Student: The target is a plant glutathione S-transferase. What is its site like?

Tutor: It is mostly helical, with many aromatic and aliphatic side chains and some polar and charged ones among them.

Student: Here is the target sequence: MLHGATGHSSLILVLDGAFTALIFSTGEQQEKALKSTIEALEHIEGDLMGKKILGGESIGYLDIAMGWISYWLPIWEEVGSRQVLDPSKFPATISWMNKFLSHPLIKDNLPPRDKTVAYFHGRRNFFTSR

And here is the starting design, a 91-residue minibinder: MSFEKELEEILEKLFNSGNSRYNFVSFIADLLRFIVKNFEKKGKHKKKKSKSIVKLIKAILEILLKSDGDSEDSIKKIVKLFKKLFEAMVQ

A model of the two together, with the target as the first chain:
Amino acid sequence: MLHGATGHSSLILVLDGAFTALIFSTGEQQEKALKSTIEALEHIEGDLMGKKILGGESIGYLDIAMGWISYWLPIWEEVGSRQVLDPSKFPATISWMNKFLSHPLIKDNLPPRDKTVAYFHGRRNFFTSR
Amino acid sequence: MSFEKELEEILEKLFNSGNSRYNFVSFIADLLRFIVKNFEKKGKHKKKKSKSIVKLIKAILEILLKSDGDSEDSIKKIVKLFKKLFEAMVQ
Repeated sequence: MLHGATGHSSLILVLDGAFTALIFSTGEQQEKALKSTIEALEHIEGDLMGKKILGGESIGYLDIAMGWISYWLPIWEEVGSRQVLDPSKFPATISWMNKFLSHPLIKDNLPPRDKTVAYFHGRRNFFTSR
Repeated sequence: MSFEKELEEILEKLFNSGNSRYNFVSFIADLLRFIVKNFEKKGKHKKKKSKSIVKLIKAILEILLKSDGDSEDSIKKIVKLFKKLFEAMVQ
């Protein structure tokens, strides 16, 4: 269970860092953002290890607010052609993300993946072609 | 006054009213800032789309800020609003 300020802050750092690294930037800024993102993921992985995030009983509004990175991050990895979610380093995080995406309320309400991928390719081309 | 500025003022009020919900409110503010920033650079020629996104964000925020929003019906509404928000972002 992600708990308190530390869990929320780490998820925001992952969101901001991954977007910067995989969509917004290249070069030195990208590498710095990747390092930051990996550090935030290490904290999330530590918090999740041995815990039953999304408990399996119900999904709360906090889970919904925090879980949407699960949808975007694999798409951003595809668009940016860089792996951030190393399965050997972040197994608990990946398990949590898969549980979020497979929950019946989420699974049936995911945005169209192909349009989202195309959108972020456009965004990355715009930001990095300058 | 920009939507981002108005949102900050509302969230500052919530922050000053109690500390047990501050980290949740801070997270939501940061998520909404991220969403708004994604649209700033193209928002001028898609003003109608931007108003739609603002309306959806406000609807999500209202549900999330109410302490009794854990009902199954509220959860279903939140999920559908996030879907609509994300669809609006990519259109």

Tutor: We compare each design with the baseline, the best one so far. However plausible they seem, these structures and binding effects are computed, not measured.

Student: The first binder mutation is F86→W, in helix 4. F86 lies against target W68, W72 and P111. What happens?

Tutor: The design scores below the start. It has no reliable pose, so contacts cannot explain why. The larger ring may be hard to accommodate in this particular sequence.

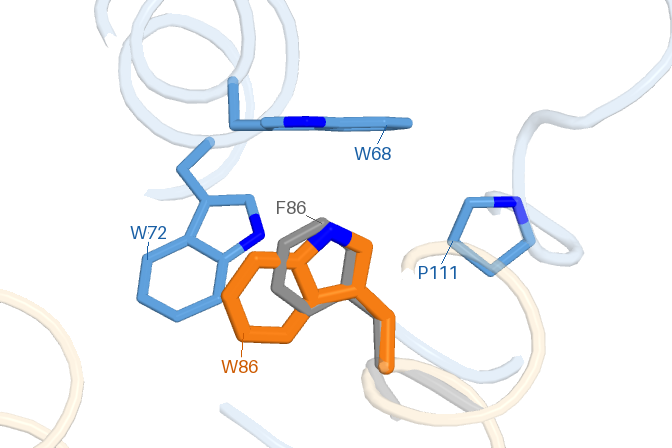
F86→W beside target W68, W72 and P111, with the old side chain gray, the new one orange and target residues blue. Dashes in these pictures mark polar contacts in a single prediction; the text goes by what most predictions agree on, which may be fewer bonds.

Student: What about N38→K/F86→W/M89→A? N38, in helix 2, touches target F19 and makes a backbone hydrogen bond with R123, while M89 grazes target Y119.

Tutor: The modelled interface deteriorates, and the binder's placement is uncertain. F86→W already hurts alone, so the effects of the other two are unclear.

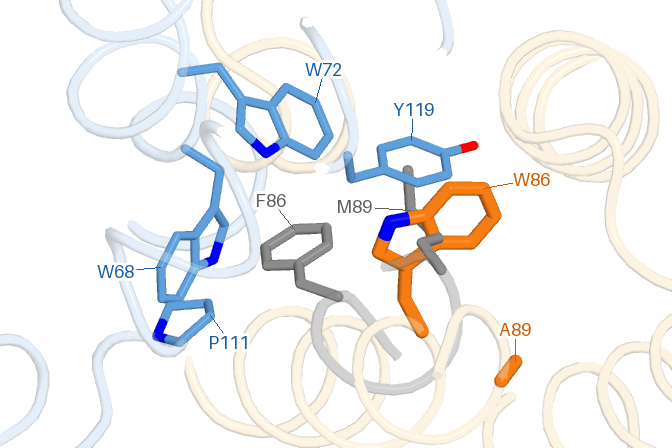
F86→W/M89→A overlaid on the earlier pose, near target W68, W72, P111 and Y119.

Student: And F82→R? This helix 4 phenylalanine rests on target I64 and W68.

Tutor: It scores below the baseline, with no dependable pose. Arginine probably suits this hydrophobic patch poorly, since burying a charge without a partner is costly.

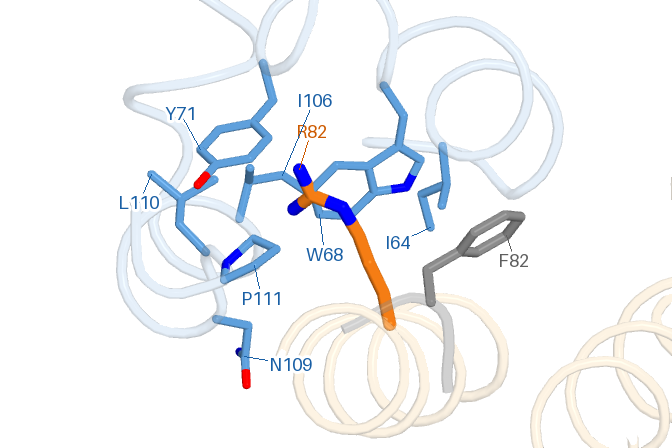
F82→R overlaid on the earlier pose, with target residues including I64, W68 and I106.

Student: Next is F39→E, at the end of helix 2, where F39 only brushes target Y119.

Tutor: The modelled interface improves, and this becomes the baseline. E39 hydrogen-bonds to target Y119, as does binder N38. Binder K42 gains contact with target R123, while binder E87 loses target P111. A carboxylate likely makes better use of the tyrosine's hydroxyl than a barely engaged ring can.

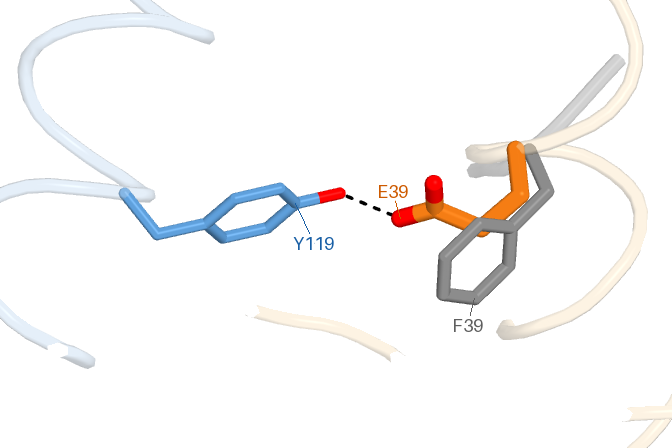
F39→E beside target Y119.

Student: With E39 in place, what does F82→R do? F82 still contacts target I64 and W68.

Tutor: The design scores far below the new baseline and again cannot be placed reliably. Two losses from the same single mutation suggest that this position needs a hydrophobic side chain.

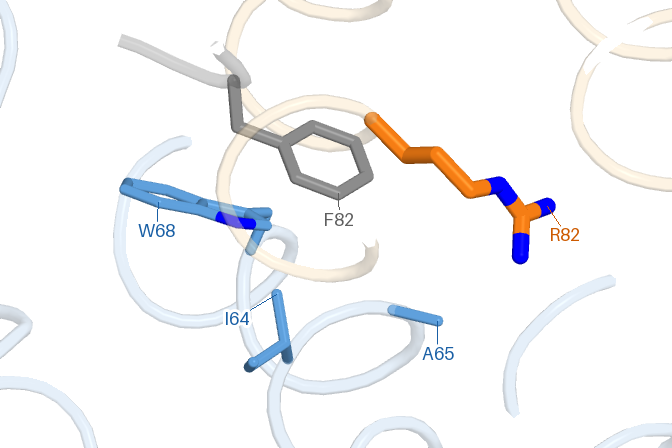
F82→R overlaid on the earlier pose, near target I64, A65 and W68.

Student: How about F34→L/N38→Q/K44→E? F34, in helix 2, touches target L15, F19 and W76. N38 meets target F19 and hydrogen-bonds to Y119 and R123. K44, in helix 3, has no lasting contact.

Tutor: The modelled interface deteriorates sharply, leaving no trustworthy pose. Glutamine's extra length might disturb the hydrogen bonds, but the three effects cannot be separated.

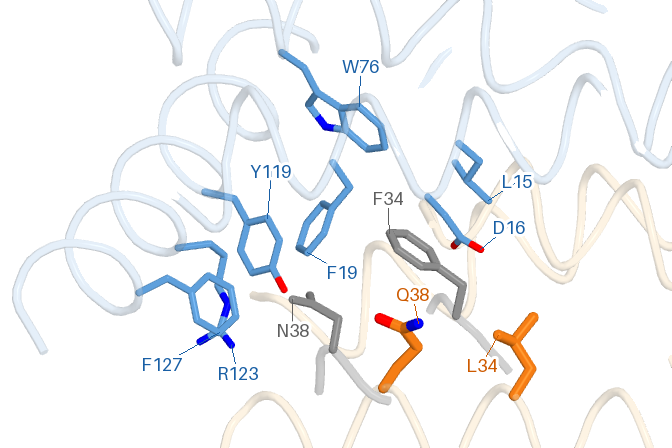
F34→L/N38→Q overlaid on the earlier pose, near target L15, F19, W76, Y119 and R123.

Student: Then M89→L, in helix 4? In this baseline M89 sits against target W72 and F120.

Tutor: It scores about level, so the baseline stays. L89 keeps target W72 but not F120, and binder L31 loses its contact with W72. Leucine seems to preserve enough hydrophobic packing.

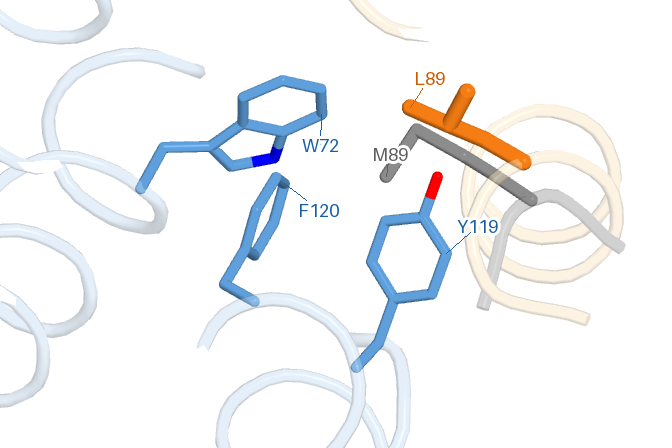
M89→L beside target W72, Y119 and F120.

Student: Now F27→L/K42→I/K83→Y. F27, in helix 2, contacts target H8, I12 and A65. Loop residue K42 hydrogen-bonds to target Y119 and lies against the similarly charged R123. K83 touches target N109.

Tutor: This scores far below the baseline, with no clear placement. Losing the aromatic ring or the lysine's hydrogen bond could contribute, though neither is tested alone.

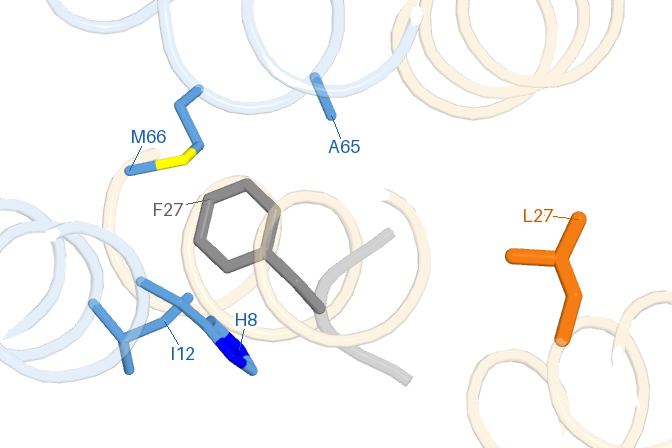
F27→L overlaid on the earlier pose, near target H8, I12, A65 and M66.

Student: What of I28→A/V79→A/V90→F? I28 has no persistent target contact here. In helix 4, V79 nestles among target I64, L105, I106 and N109, and V90 meets target T116 and Y119.

Tutor: There is a large deterioration in the modelled interface, and the pose is uncertain. Alanine may leave a gap where V79 sits, but the other mutations could matter too.

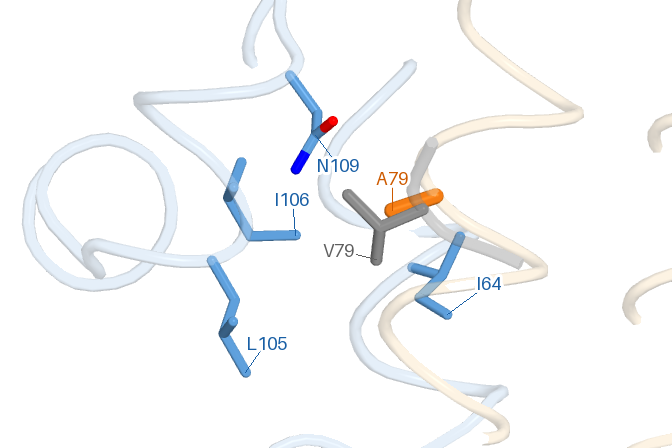
V79→A beside target I64, L105, I106 and N109.

Student: Next comes D30→Q/F86→W/V90→I. D30, in helix 2, touches target I12. F86 still meets target W68, W72 and P111, and V90 meets target T116 and Y119.

Tutor: It scores above the baseline, and all three mutations carry forward. Q30 and W86 keep the same partners, and I90 adds target K115. Binder K37 gains target F19, F24 and a hydrogen bond to T20, while binder L31 loses target W72. Removing a charge beside a hydrophobic residue, or enlarging the valine, may help. Since F86→W hurts alone in the starting design, its effect may depend on context or be outweighed here.

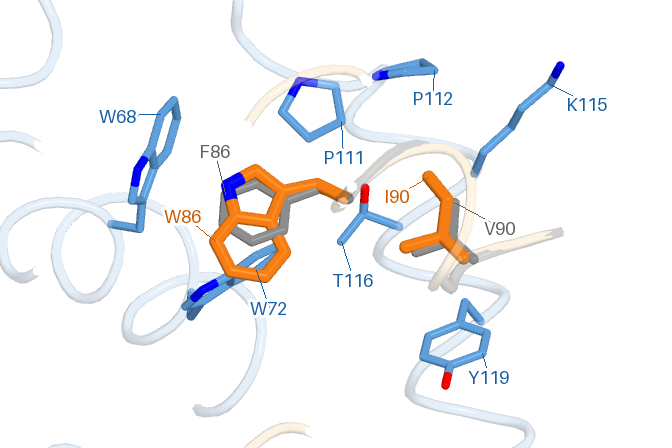
F86→W/V90→I beside target W68, W72, P111, K115, T116 and Y119.

Student: And I90→W, where the isoleucine touches target K115, T116 and Y119?

Tutor: The design scores about the same, so I90 stays. The pose shifts, putting W90 against target L15, F19, W72, W76 and F120. Binder F34 trades target F19 and W76 for I12 and D16, and binder Q30 loses its contact. The gains and losses appear to cancel.

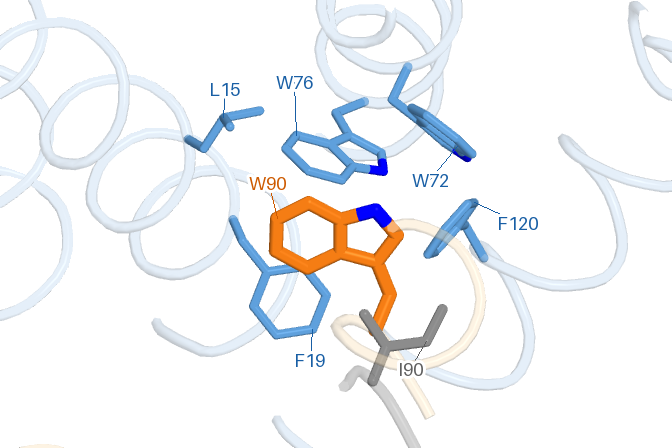
I90→W with the old binder overlaid on the new pose, near target L15, F19, W72, W76 and F120.

Student: What about F34→L/N38→Q/I75→A? F34 contacts target F19 and W76. N38 touches target F19 and hydrogen-bonds to Y119. I75, in helix 4, covers target I59, G60, Y61 and I64.

Tutor: The modelled interface deteriorates greatly. L34 touches target L15, Q38 exchanges the target Y119 bond for a backbone bond with R123, and A75 hardly reaches the target. Binder K37 also loses target F19 and T20. The shrunken side chain at 75 and the lost hydrogen bonds are plausible causes.

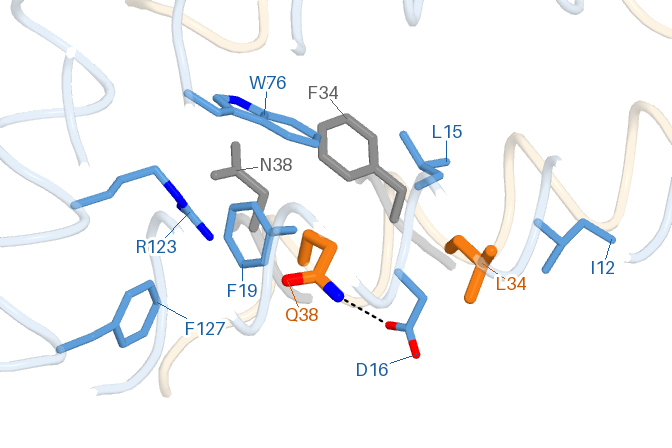
F34→L/N38→Q beside target L15, F19, W76 and R123.

Student: Then F27→Y/K42→R/I75→L? F27 touches target H8, I12 and M66, K42 now has no stable contact, and I75 sits as before.

Tutor: It scores roughly even with the baseline, which stands. Y27 contacts target L11, I12, A65 and M66. L75 keeps the same partners and adds target L105, while R42 brings positive charge near target R123. These conservative swaps probably preserve the essential packing.

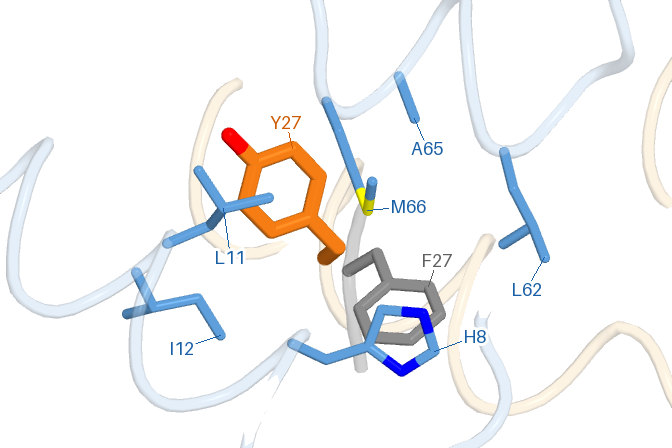
F27→Y beside target H8, L11, I12, A65 and M66.

Student: How does F34→A/N38→Q/F82→R fare? F34 meets target F19 and W76, N38 meets target F19 and Y119, and F82 meets target I64 and W68.

Tutor: It scores far below the baseline, without a credible pose. That fits the earlier F82→R results, although the helix 2 mutations may add to the damage.

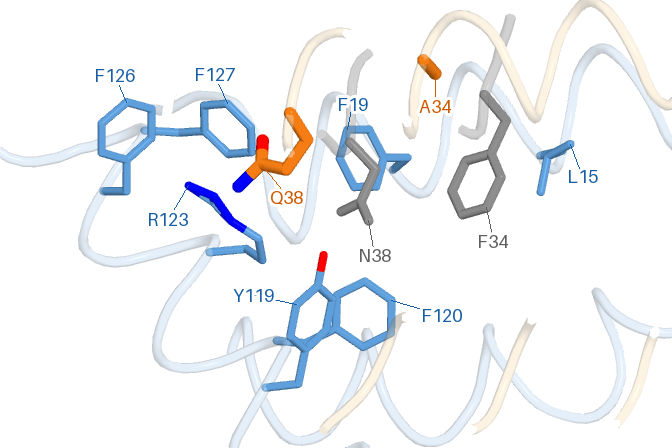
F34→A/N38→Q overlaid on the earlier pose, near target L15, F19, Y119 and R123.

Student: Now Q30→I/N38→G/K42→F. Q30 touches target I12, N38 has its hydrogen bond to target Y119, and K42 has no regular partner.

Tutor: The modelled interface deteriorates. I30 keeps target I12 and F42 rests on target R123, which G38 only skims. Binder F27 loses target I12, and binder K37 loses target F19 and T20. Glycine removes the polar side chain and tends to loosen helices, which may explain part of this.

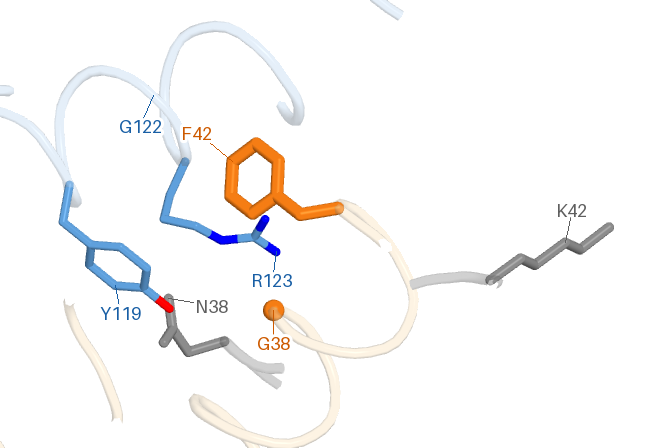
N38→G/K42→F with the old binder overlaid on the new pose, near target Y119, G122 and R123.

Student: And E39→V/I63→M/M89→R? E39 hydrogen-bonds to target Y119, and I63, in helix 3, grazes target Y61. M89 contacts target W72 and F120, with a backbone hydrogen bond to Y119.

Tutor: This design falls far below the baseline, and its pose is unresolved. Valine cannot make glutamate's hydrogen bond, and arginine puts charge into a hydrophobic contact. Either could be responsible.

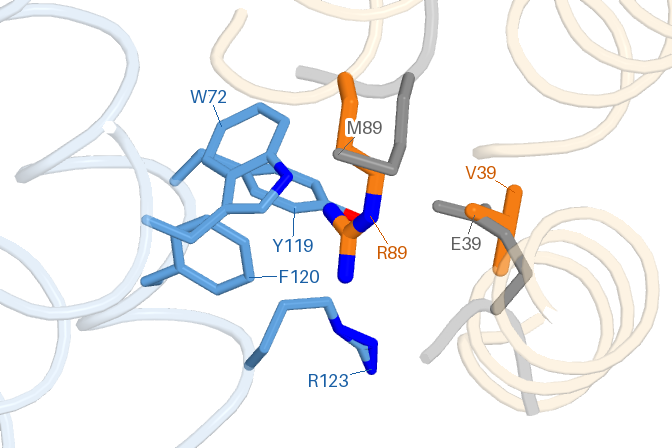
E39→V/M89→R overlaid on the earlier pose, near target W72, Y119, F120 and R123.

Student: What about L31→I/E40→A/I75→L? L31 brushes target A65, and loop residue E40 skims target F24, R123, F126 and F127. I75 covers target I59, G60, Y61 and I64.

Tutor: The modelled interface holds steady, and the baseline is kept. I31 remains marginal, A40 makes no lasting contact, and L75 swaps target I59 for L105. Leucine again seems an adequate substitute there.

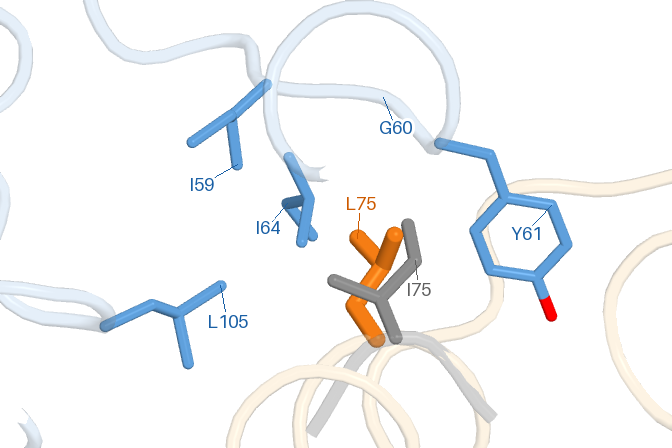
I75→L beside target I59, G60, Y61, I64 and L105.

Student: Then F24→V/F34→L/S71→L? Binder F24, in helix 2, only grazes target L62. F34 contacts target F19 and W76, and S71, in helix 4, has no steady partner.

Tutor: It scores above the baseline and replaces it. V24 contacts target Y61 and L62, L71 also reaches Y61, and L34 meets target L15 and F19. Binder I78 gains target I64 and binder V79 gains target W68, while binder F82 loses I64 and binder K37 loses its bond to target T20. Added packing around target Y61 may explain the gain, though no mutation is isolated. F34→L is tolerated here, so its earlier losses may reflect the accompanying mutations.

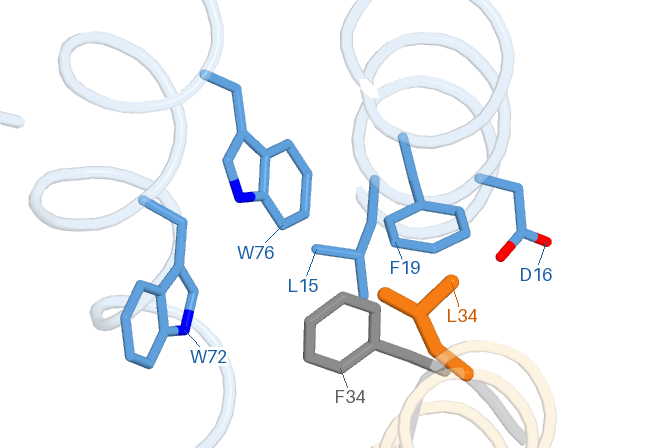
F34→L beside target L15, D16, F19, W72 and W76.

Student: Which design is best overall?

Tutor: That one, carrying F24→V/D30→Q/F34→L/F39→E/S71→L/F86→W/V90→I. It scores far above the start, and its interface is predicted with confidence.

Its sequence is: MSFEKELEEILEKLFNSGNSRYNVVSFIAQLLRLIVKNEEKKGKHKKKKSKSIVKLIKAILEILLKSDGDLEDSIKKIVKLFKKLWEAMIQ

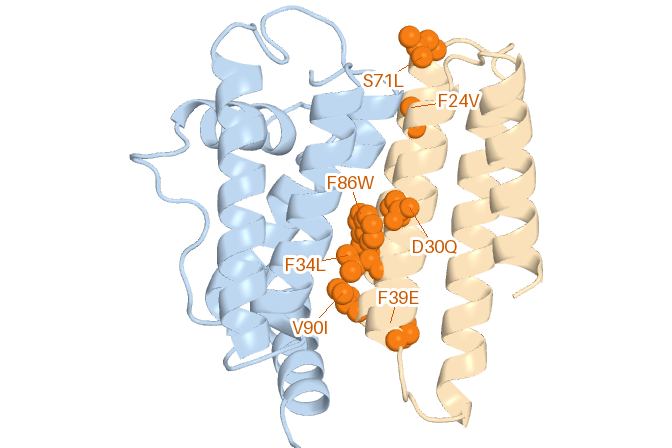
The final complex, with the target pale blue, the binder pale orange and side chains that differ from the start as orange spheres.

Student: So what does this target want from a binder?

Tutor: The predictions favor a broad hydrophobic face on helices 2 and 4. Aliphatic side chains at binder 24, 71 and 75 surround target Y61, with isoleucine or leucine serving at 75. An aromatic ring at binder 27 covers target I12 and A65, and leucine or phenylalanine at 34 meets target F19. Binder V79, F82, W86 and M89 run along target I64, W68 and W72, with leucine also acceptable at 89, and binder I90 reaches target T116 and Y119.

They also favor hydrogen bonds to target Y119 from binder N38 and E39. F39→E is the only mutation that improves the modelled interface on its own.

The clearest thing to avoid is arginine at binder 82. Designs that replace N38, cut 75 or 79 down to alanine, or put arginine at 89 also score below their baselines, but those warnings come from combined mutations and are less certain.